# Mutating a minibinder against a plant response regulator-like protein

The target is a two-component response regulator-like protein from Magnoliopsida, possibly a single domain of it.

Target sequence: MASSSSTSSSSSSSHNEERPHVLAVDDSPVDRMLVERLLTNAGCKALPTGARIVNCDGFAVTTAENGQTALEFLGQHTTTNRDLKVHLIITDYSMPGMTGYELLKRIKESPDLKDIPVVIASSENIPARIEKCLEEGAAEFIPKPLQQSDVNKLKCHMTKFIKPHEWEK

Starting binder sequence: QEEEEEREQMELYLEVMEYLLEYMKEQTSDPKIQRIIDRTYNQIKEMRENKDFNEEDVEKYASIVDALYKIVQQ

Every structure and every change in binding described here is a computed prediction, not a measurement.

Round 1. The first mutation is D66W. In the binder's third helix, Asp66 lies against target Ser28, Pro29 and Val30, hydrogen bonding to Ser28 and to the backbone of Val30. Carrying D66W, the binder is predicted to bind far worse than the starting design, which remains the working design. No reliable bound arrangement emerges, so there are no new contacts to read. A small carboxylate is well suited to accepting hydrogen bonds where a target loop turns into a helix, and tryptophan probably forfeits these while crowding the site.

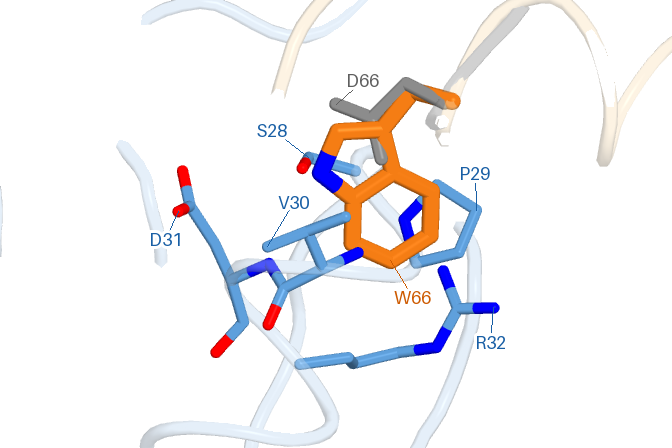
D66W laid onto the earlier design's pose near target Ser28, Pro29 and Val30, with the old side chain gray, the new one orange and target residues blue. Dashes in these pictures mark polar contacts in a single prediction; only those that persist from model to model count as bonds in the text.

Round 2. L20H changes a leucine in the binder's first helix that nestles against target Pro29, Val30 and Met33. Checked in silico, it looks like a large downgrade and is dropped. The complex cannot be modelled with confidence. All of these target side chains are nonpolar, so a polar, flat histidine ring is probably a poor substitute for leucine.

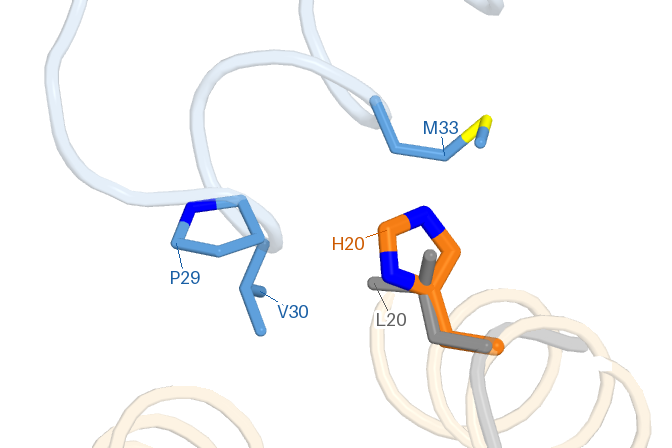
L20H laid onto the earlier design's pose, with target Pro29, Val30 and Met33.

Round 3. M10A shortens a first-helix methionine that has no lasting contact with the target. Swapping in M10A is expected to leave an about equally good binder, and Met10 stays. Alanine makes no steady contact either. It suits a helix well, and the atoms removed apparently contribute little to the interface.

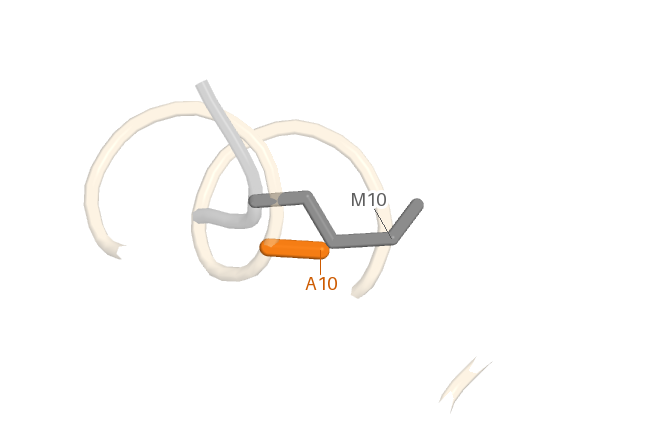
M10A, with no target residue close enough to be drawn.

Round 4. Q9R, Y13L and D66S come together. Binder Gln9 touches target Pro145 and Gln147 and hydrogen bonds to the Leu146 backbone. Binder Tyr13 touches Val30, Leu34 and Pro145 and hydrogen bonds to Asp31, while Asp66 holds the Ser28 to Val30 turn. The mutant is classed as affinity-reducing in the prediction and is set aside. Arg9 retains only Pro145, and Leu13 only Leu34. Ser66 keeps the Ser28 hydrogen bond and touches Pro29, but loses Val30. The interface thins at every mutated site, so the loss cannot be assigned to any one.

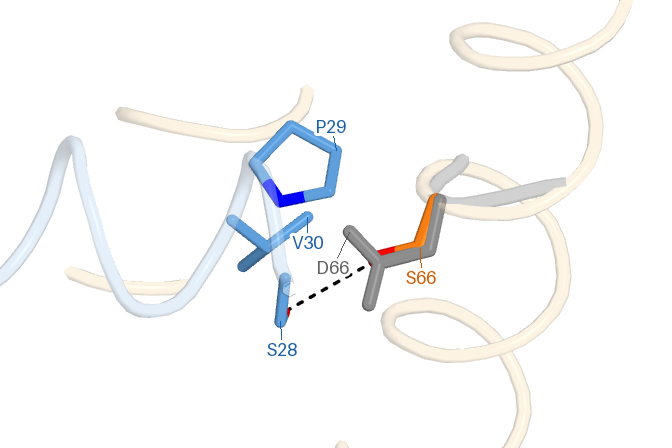
D66S, with target Ser28, Pro29 and Val30.

Round 5. D66I replaces the binder aspartate that hydrogen bonds to target Ser28 and the Val30 backbone. With this mutation, the binder is predicted to bind far worse than the working design, and Asp66 is kept. Its placement on the target becomes uncertain. Isoleucine is much smaller than tryptophan yet also fares badly, suggesting that the missing hydrogen bond acceptors matter, beyond any crowding.

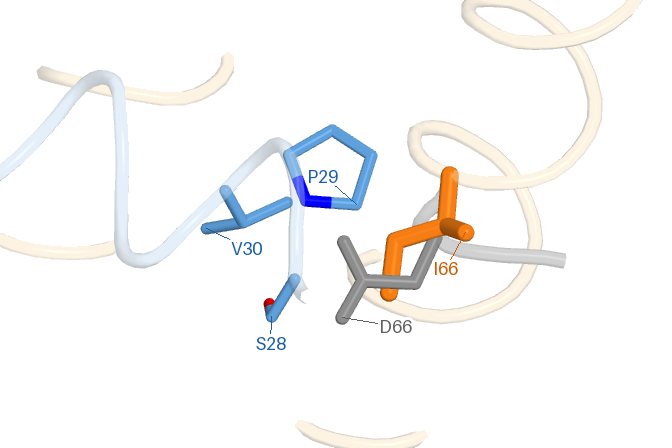
D66I, with target Ser28, Pro29 and Val30.

Round 6. This round combines E5S, Y19I and Y69R. Binder Glu5 touches target Gln147 and hydrogen bonds to the side chain and backbone of Ser149. Binder Tyr19 rests on Met33, and binder Tyr69 on Pro29. In silico, the combination looks like a major downgrade and is not kept. No dependable complex is found. Serine may be too short to reach Ser149, and arginine removes an aromatic face from Pro29, but these possibilities cannot be separated from each other or from the effect of Y19I.

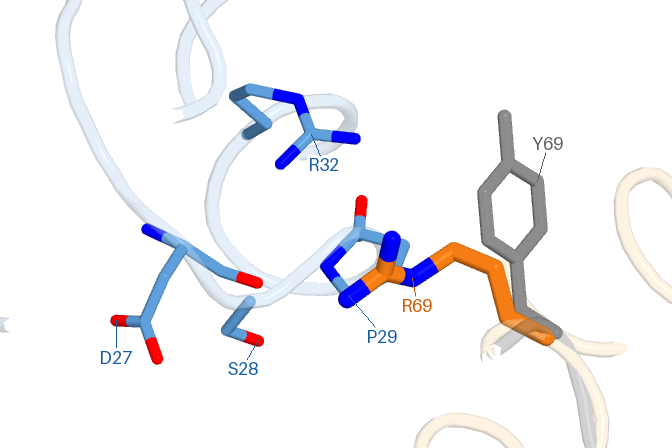
Y69R laid onto the earlier design's pose, with target Asp27, Ser28, Pro29 and Arg32.

Round 7. E8D shortens a first-helix glutamate that makes no steady target contact. The swap is predicted to leave binding about as strong as before, so the working design is unchanged. Asp8 also stays clear of the target. Nearby, binder Glu5 gains a hydrogen bond to the target's Gln148 backbone and binder Gln9 reaches Leu38, though these small adjustments bring no evident benefit.

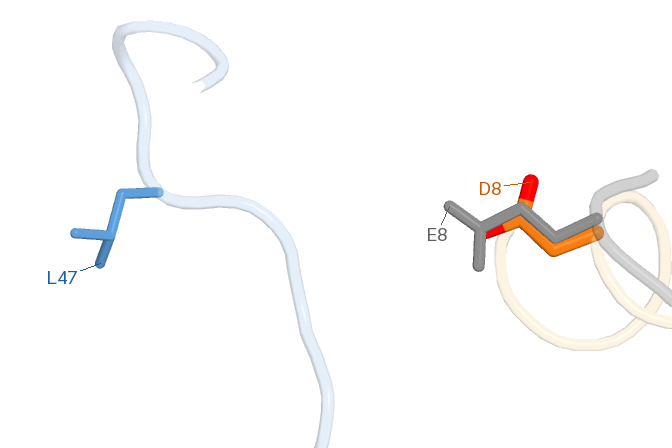
E8D, with target Leu47.

Round 8. K70Y replaces a third-helix lysine that only grazes target Asp27. The computed classification is affinity-neutral, and Lys70 stays. Tyr70 hydrogen bonds to the Asp27 backbone and leans on Pro29. These contacts may merely offset the loss of a positive charge near the aspartate. Extra contacts in a model need not mean a better design.

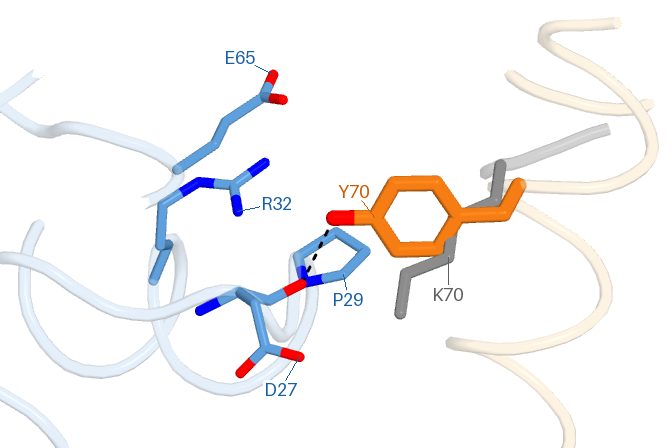
K70Y, with target Asp27, Pro29, Arg32 and Glu65.

Round 9. M17F, Y19W and L20I all fall in the binder's first helix. Met17 touches target Val30, Tyr19 touches Met33, and Leu20 touches both as well as Pro29. Carrying these mutations, the binder is predicted to bind much more weakly than the working design, and they are discarded. The model settles on no trustworthy binding mode. The new residues are all hydrophobic, so shape is a plausible problem: two are larger, and isoleucine branches closer to the backbone than leucine. Which matters most is unresolved.

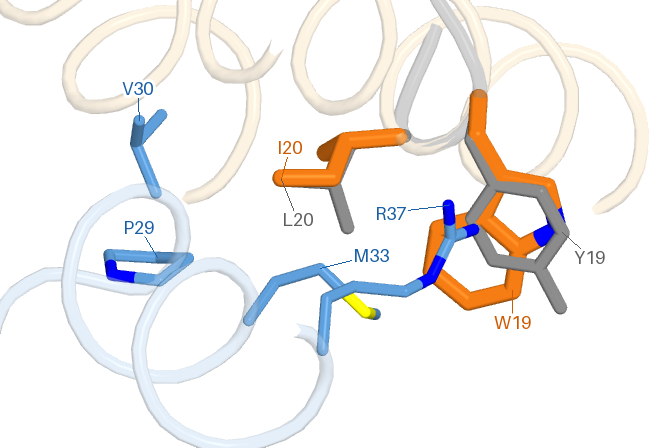
L20I and Y19W laid onto the earlier design's pose, with target Pro29, Val30, Met33 and Arg37.

Round 10. Next come E5Y, M17F and Y19F, replacing the binder residues that meet target Gln147 and Ser149, Val30, and Met33, respectively. Checked computationally, the set looks like a steep downgrade and is left behind. The bound structure is again uncertain. Tyrosine may not reproduce the hydrogen bonds of Glu5, and a rigid ring at position 17 may fit less well than flexible methionine. M17F also appears in round 9, which makes it a suspect without isolating it.

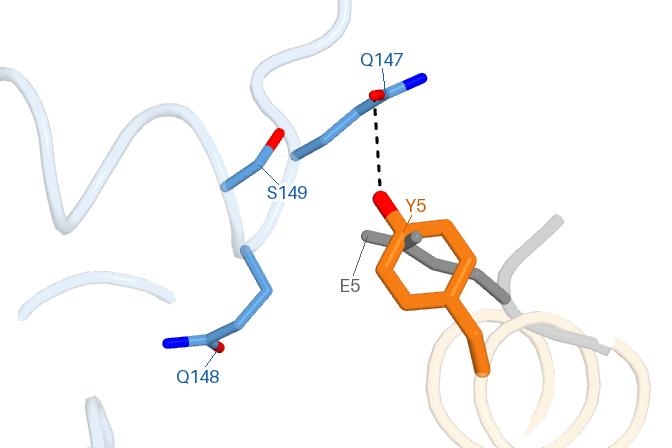
E5Y, with target Gln147, Gln148 and Ser149.

Round 11. D66L puts leucine in place of the binder aspartate at the target's Ser28 to Val30 turn. Swapping it in is expected to leave a far weaker binder, so it is not adopted. No convincing complex results. Leucine branches at the same carbon as aspartate but has no side-chain oxygens, which strengthens the inference that this site needs polar chemistry.

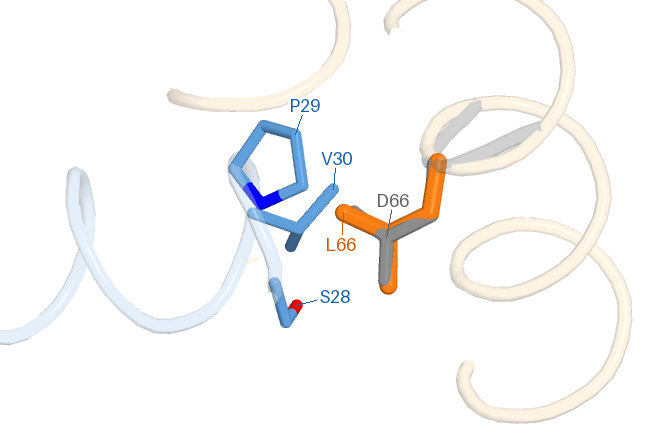
D66L laid onto the earlier design's pose, with target Ser28, Pro29 and Val30.

Round 12. L12F, V16F and Y19R alter the first helix. Binder Leu12 touches target Leu34, Val16 sits among Val30, Met33 and Leu34, and Tyr19 touches Met33. The mutant is predicted to be strongly affinity-reducing and is rejected. Its position on the target cannot be established. The phenylalanines may hold the two helices apart, and Arg19 could be repelled by target Arg37, although neither idea is tested alone.

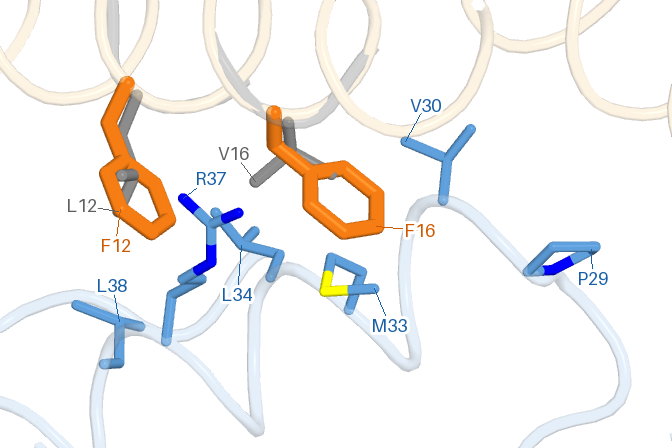
V16F and L12F laid onto the earlier design's pose, with target Pro29, Val30, Met33, Leu34, Arg37 and Leu38.

Round 13. Y69M removes the third-helix ring that rests on target Pro29. Carrying Y69M, the binder is predicted to bind far worse than the working design, and Tyr69 remains. The model offers no reliable complex. Aromatic rings stack well against proline, and flexible methionine probably cannot supply the same broad face. The arginine in round 6 also lacks such a ring.

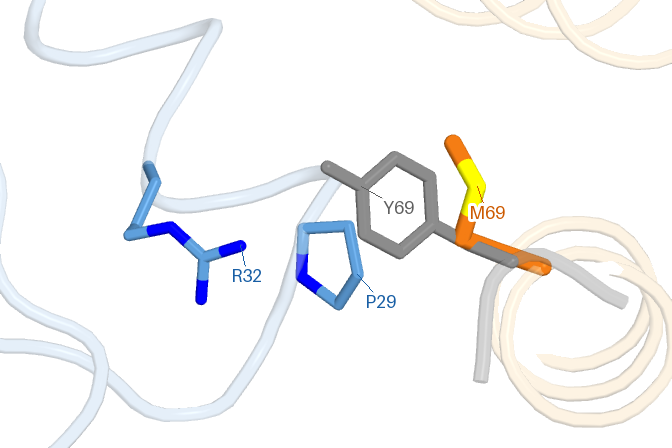
Y69M, with target Pro29 and Arg32.

Round 14. E8F, L20I and D66E are tried together. Binder Glu8 has no steady partner, Leu20 touches target Pro29, Val30 and Met33, and Asp66 hydrogen bonds to Ser28 and Val30. In silico, this looks like a severe downgrade, and none is kept. The binding mode is left unresolved. Glutamate preserves the charge at position 66 but may overshoot its partners. L20I, shared with round 9, or E8F could also be responsible.

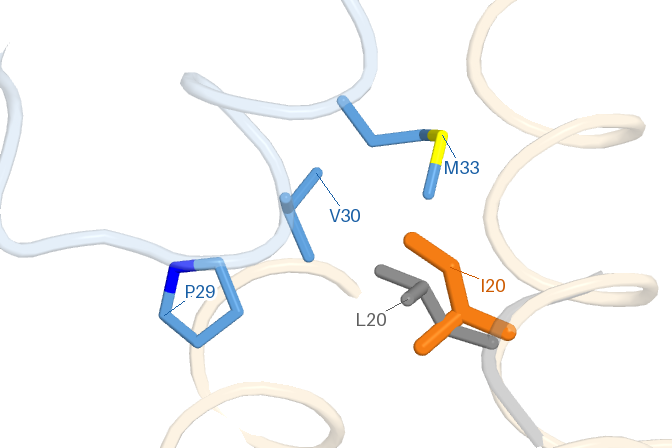
L20I laid onto the earlier design's pose, with target Pro29, Val30 and Met33.

Round 15. The mutations are E4A, Q9T and Y19E. Binder Glu4 has no steady target contact, Gln9 touches target Pro145 and Gln147 and hydrogen bonds to the Leu146 backbone, and Tyr19 rests on Met33. Swapping these in is predicted to give a stronger binder, which becomes the working design. Ala4 remains away from the target. Thr9 still touches Pro145 and Gln147, with its hydrogen bond now going to Gln147. Glu19 keeps contact with Met33 and forms a salt bridge with Arg37. That charge pairing is an appealing explanation, especially as no earlier substitution at position 19 was acidic, but the gain belongs to the set.

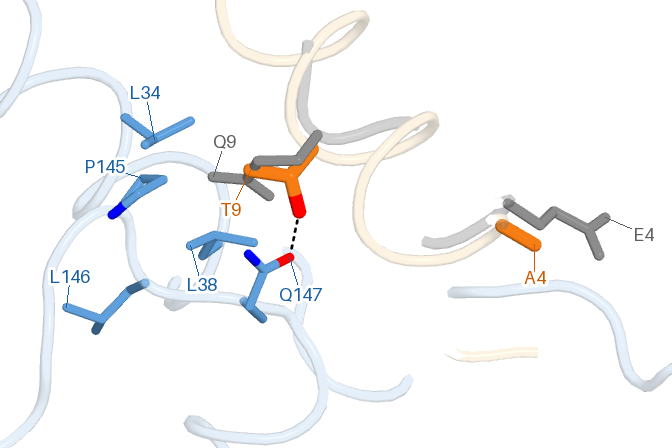
Q9T and E4A, with target Leu34, Leu38, Pro145, Leu146 and Gln147.

Round 16. Y13R is made on the new working design. Binder Tyr13 touches target Val30, Leu34 and Pro145 and hydrogen bonds to Asp31. The mutant is predicted to be affinity-enhancing and is carried forward. Arg13 lies against Leu34 and Pro145 but loses the Val30 contact and the hydrogen bond, so the contacts do not explain the gain. Its long side chain keeps Pro145 within reach, unlike the leucine in round 4. Its charge might also be attracted to Asp31, though no salt bridge appears.

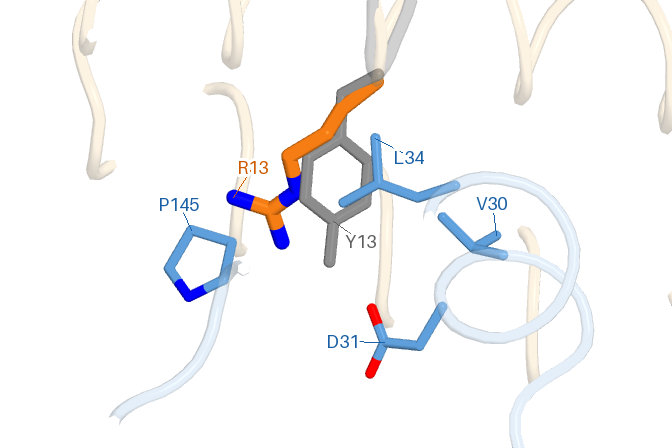
Y13R, with target Val30, Asp31, Leu34 and Pro145.

The best design carries E4A, Q9T, Y13R and Y19E. It is predicted to bind far better than the start, with a confidently modelled interface in which binder Lys70 also forms a salt bridge with target Asp27, and binder Leu12 extends to Arg37 and Leu38.

Final binder sequence: QEEAEERETMELRLEVMEELLEYMKEQTSDPKIQRIIDRTYNQIKEMRENKDFNEEDVEKYASIVDALYKIVQQ

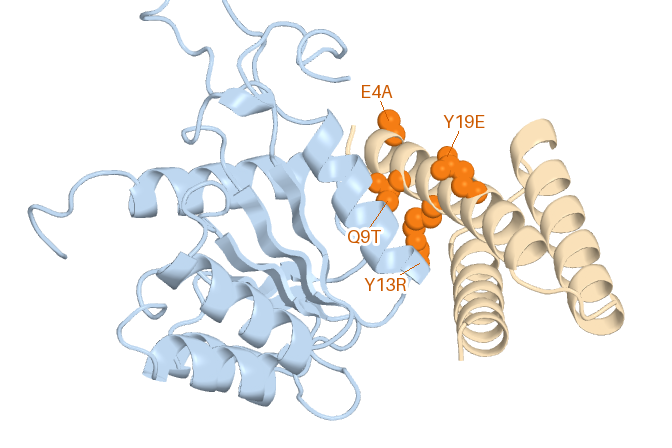
The whole final complex, with the target pale blue, the binder pale orange and the side chains that differ from the start as orange spheres.

The predictions favor a binder that covers the target's nonpolar Pro29, Val30, Met33 and Leu34 with moderately sized hydrophobic side chains: Leu12, Val16, Met17, Leu20 and Val65. Single mutations argue most clearly for leucine over histidine at position 20, an aromatic ring at 69 against Pro29, and a short hydrogen bond acceptor, aspartate, at 66 beside Ser28 and the Val30 backbone.

Around that core, they favor arginine over tyrosine at binder position 13. With less certainty, they favor an acid at 19 facing target Arg37, threonine at 9 beside Gln147, and glutamate at 5 reaching Gln148 and Ser149. Positions 8, 10 and 70 tolerate the single swaps tried. The changes to avoid are hydrophobic residues at 66, loss of the ring at 69 and a polar ring at 20. Combinations placing phenylalanine at 12, 16 or 17, or isoleucine at 20, are also disfavored.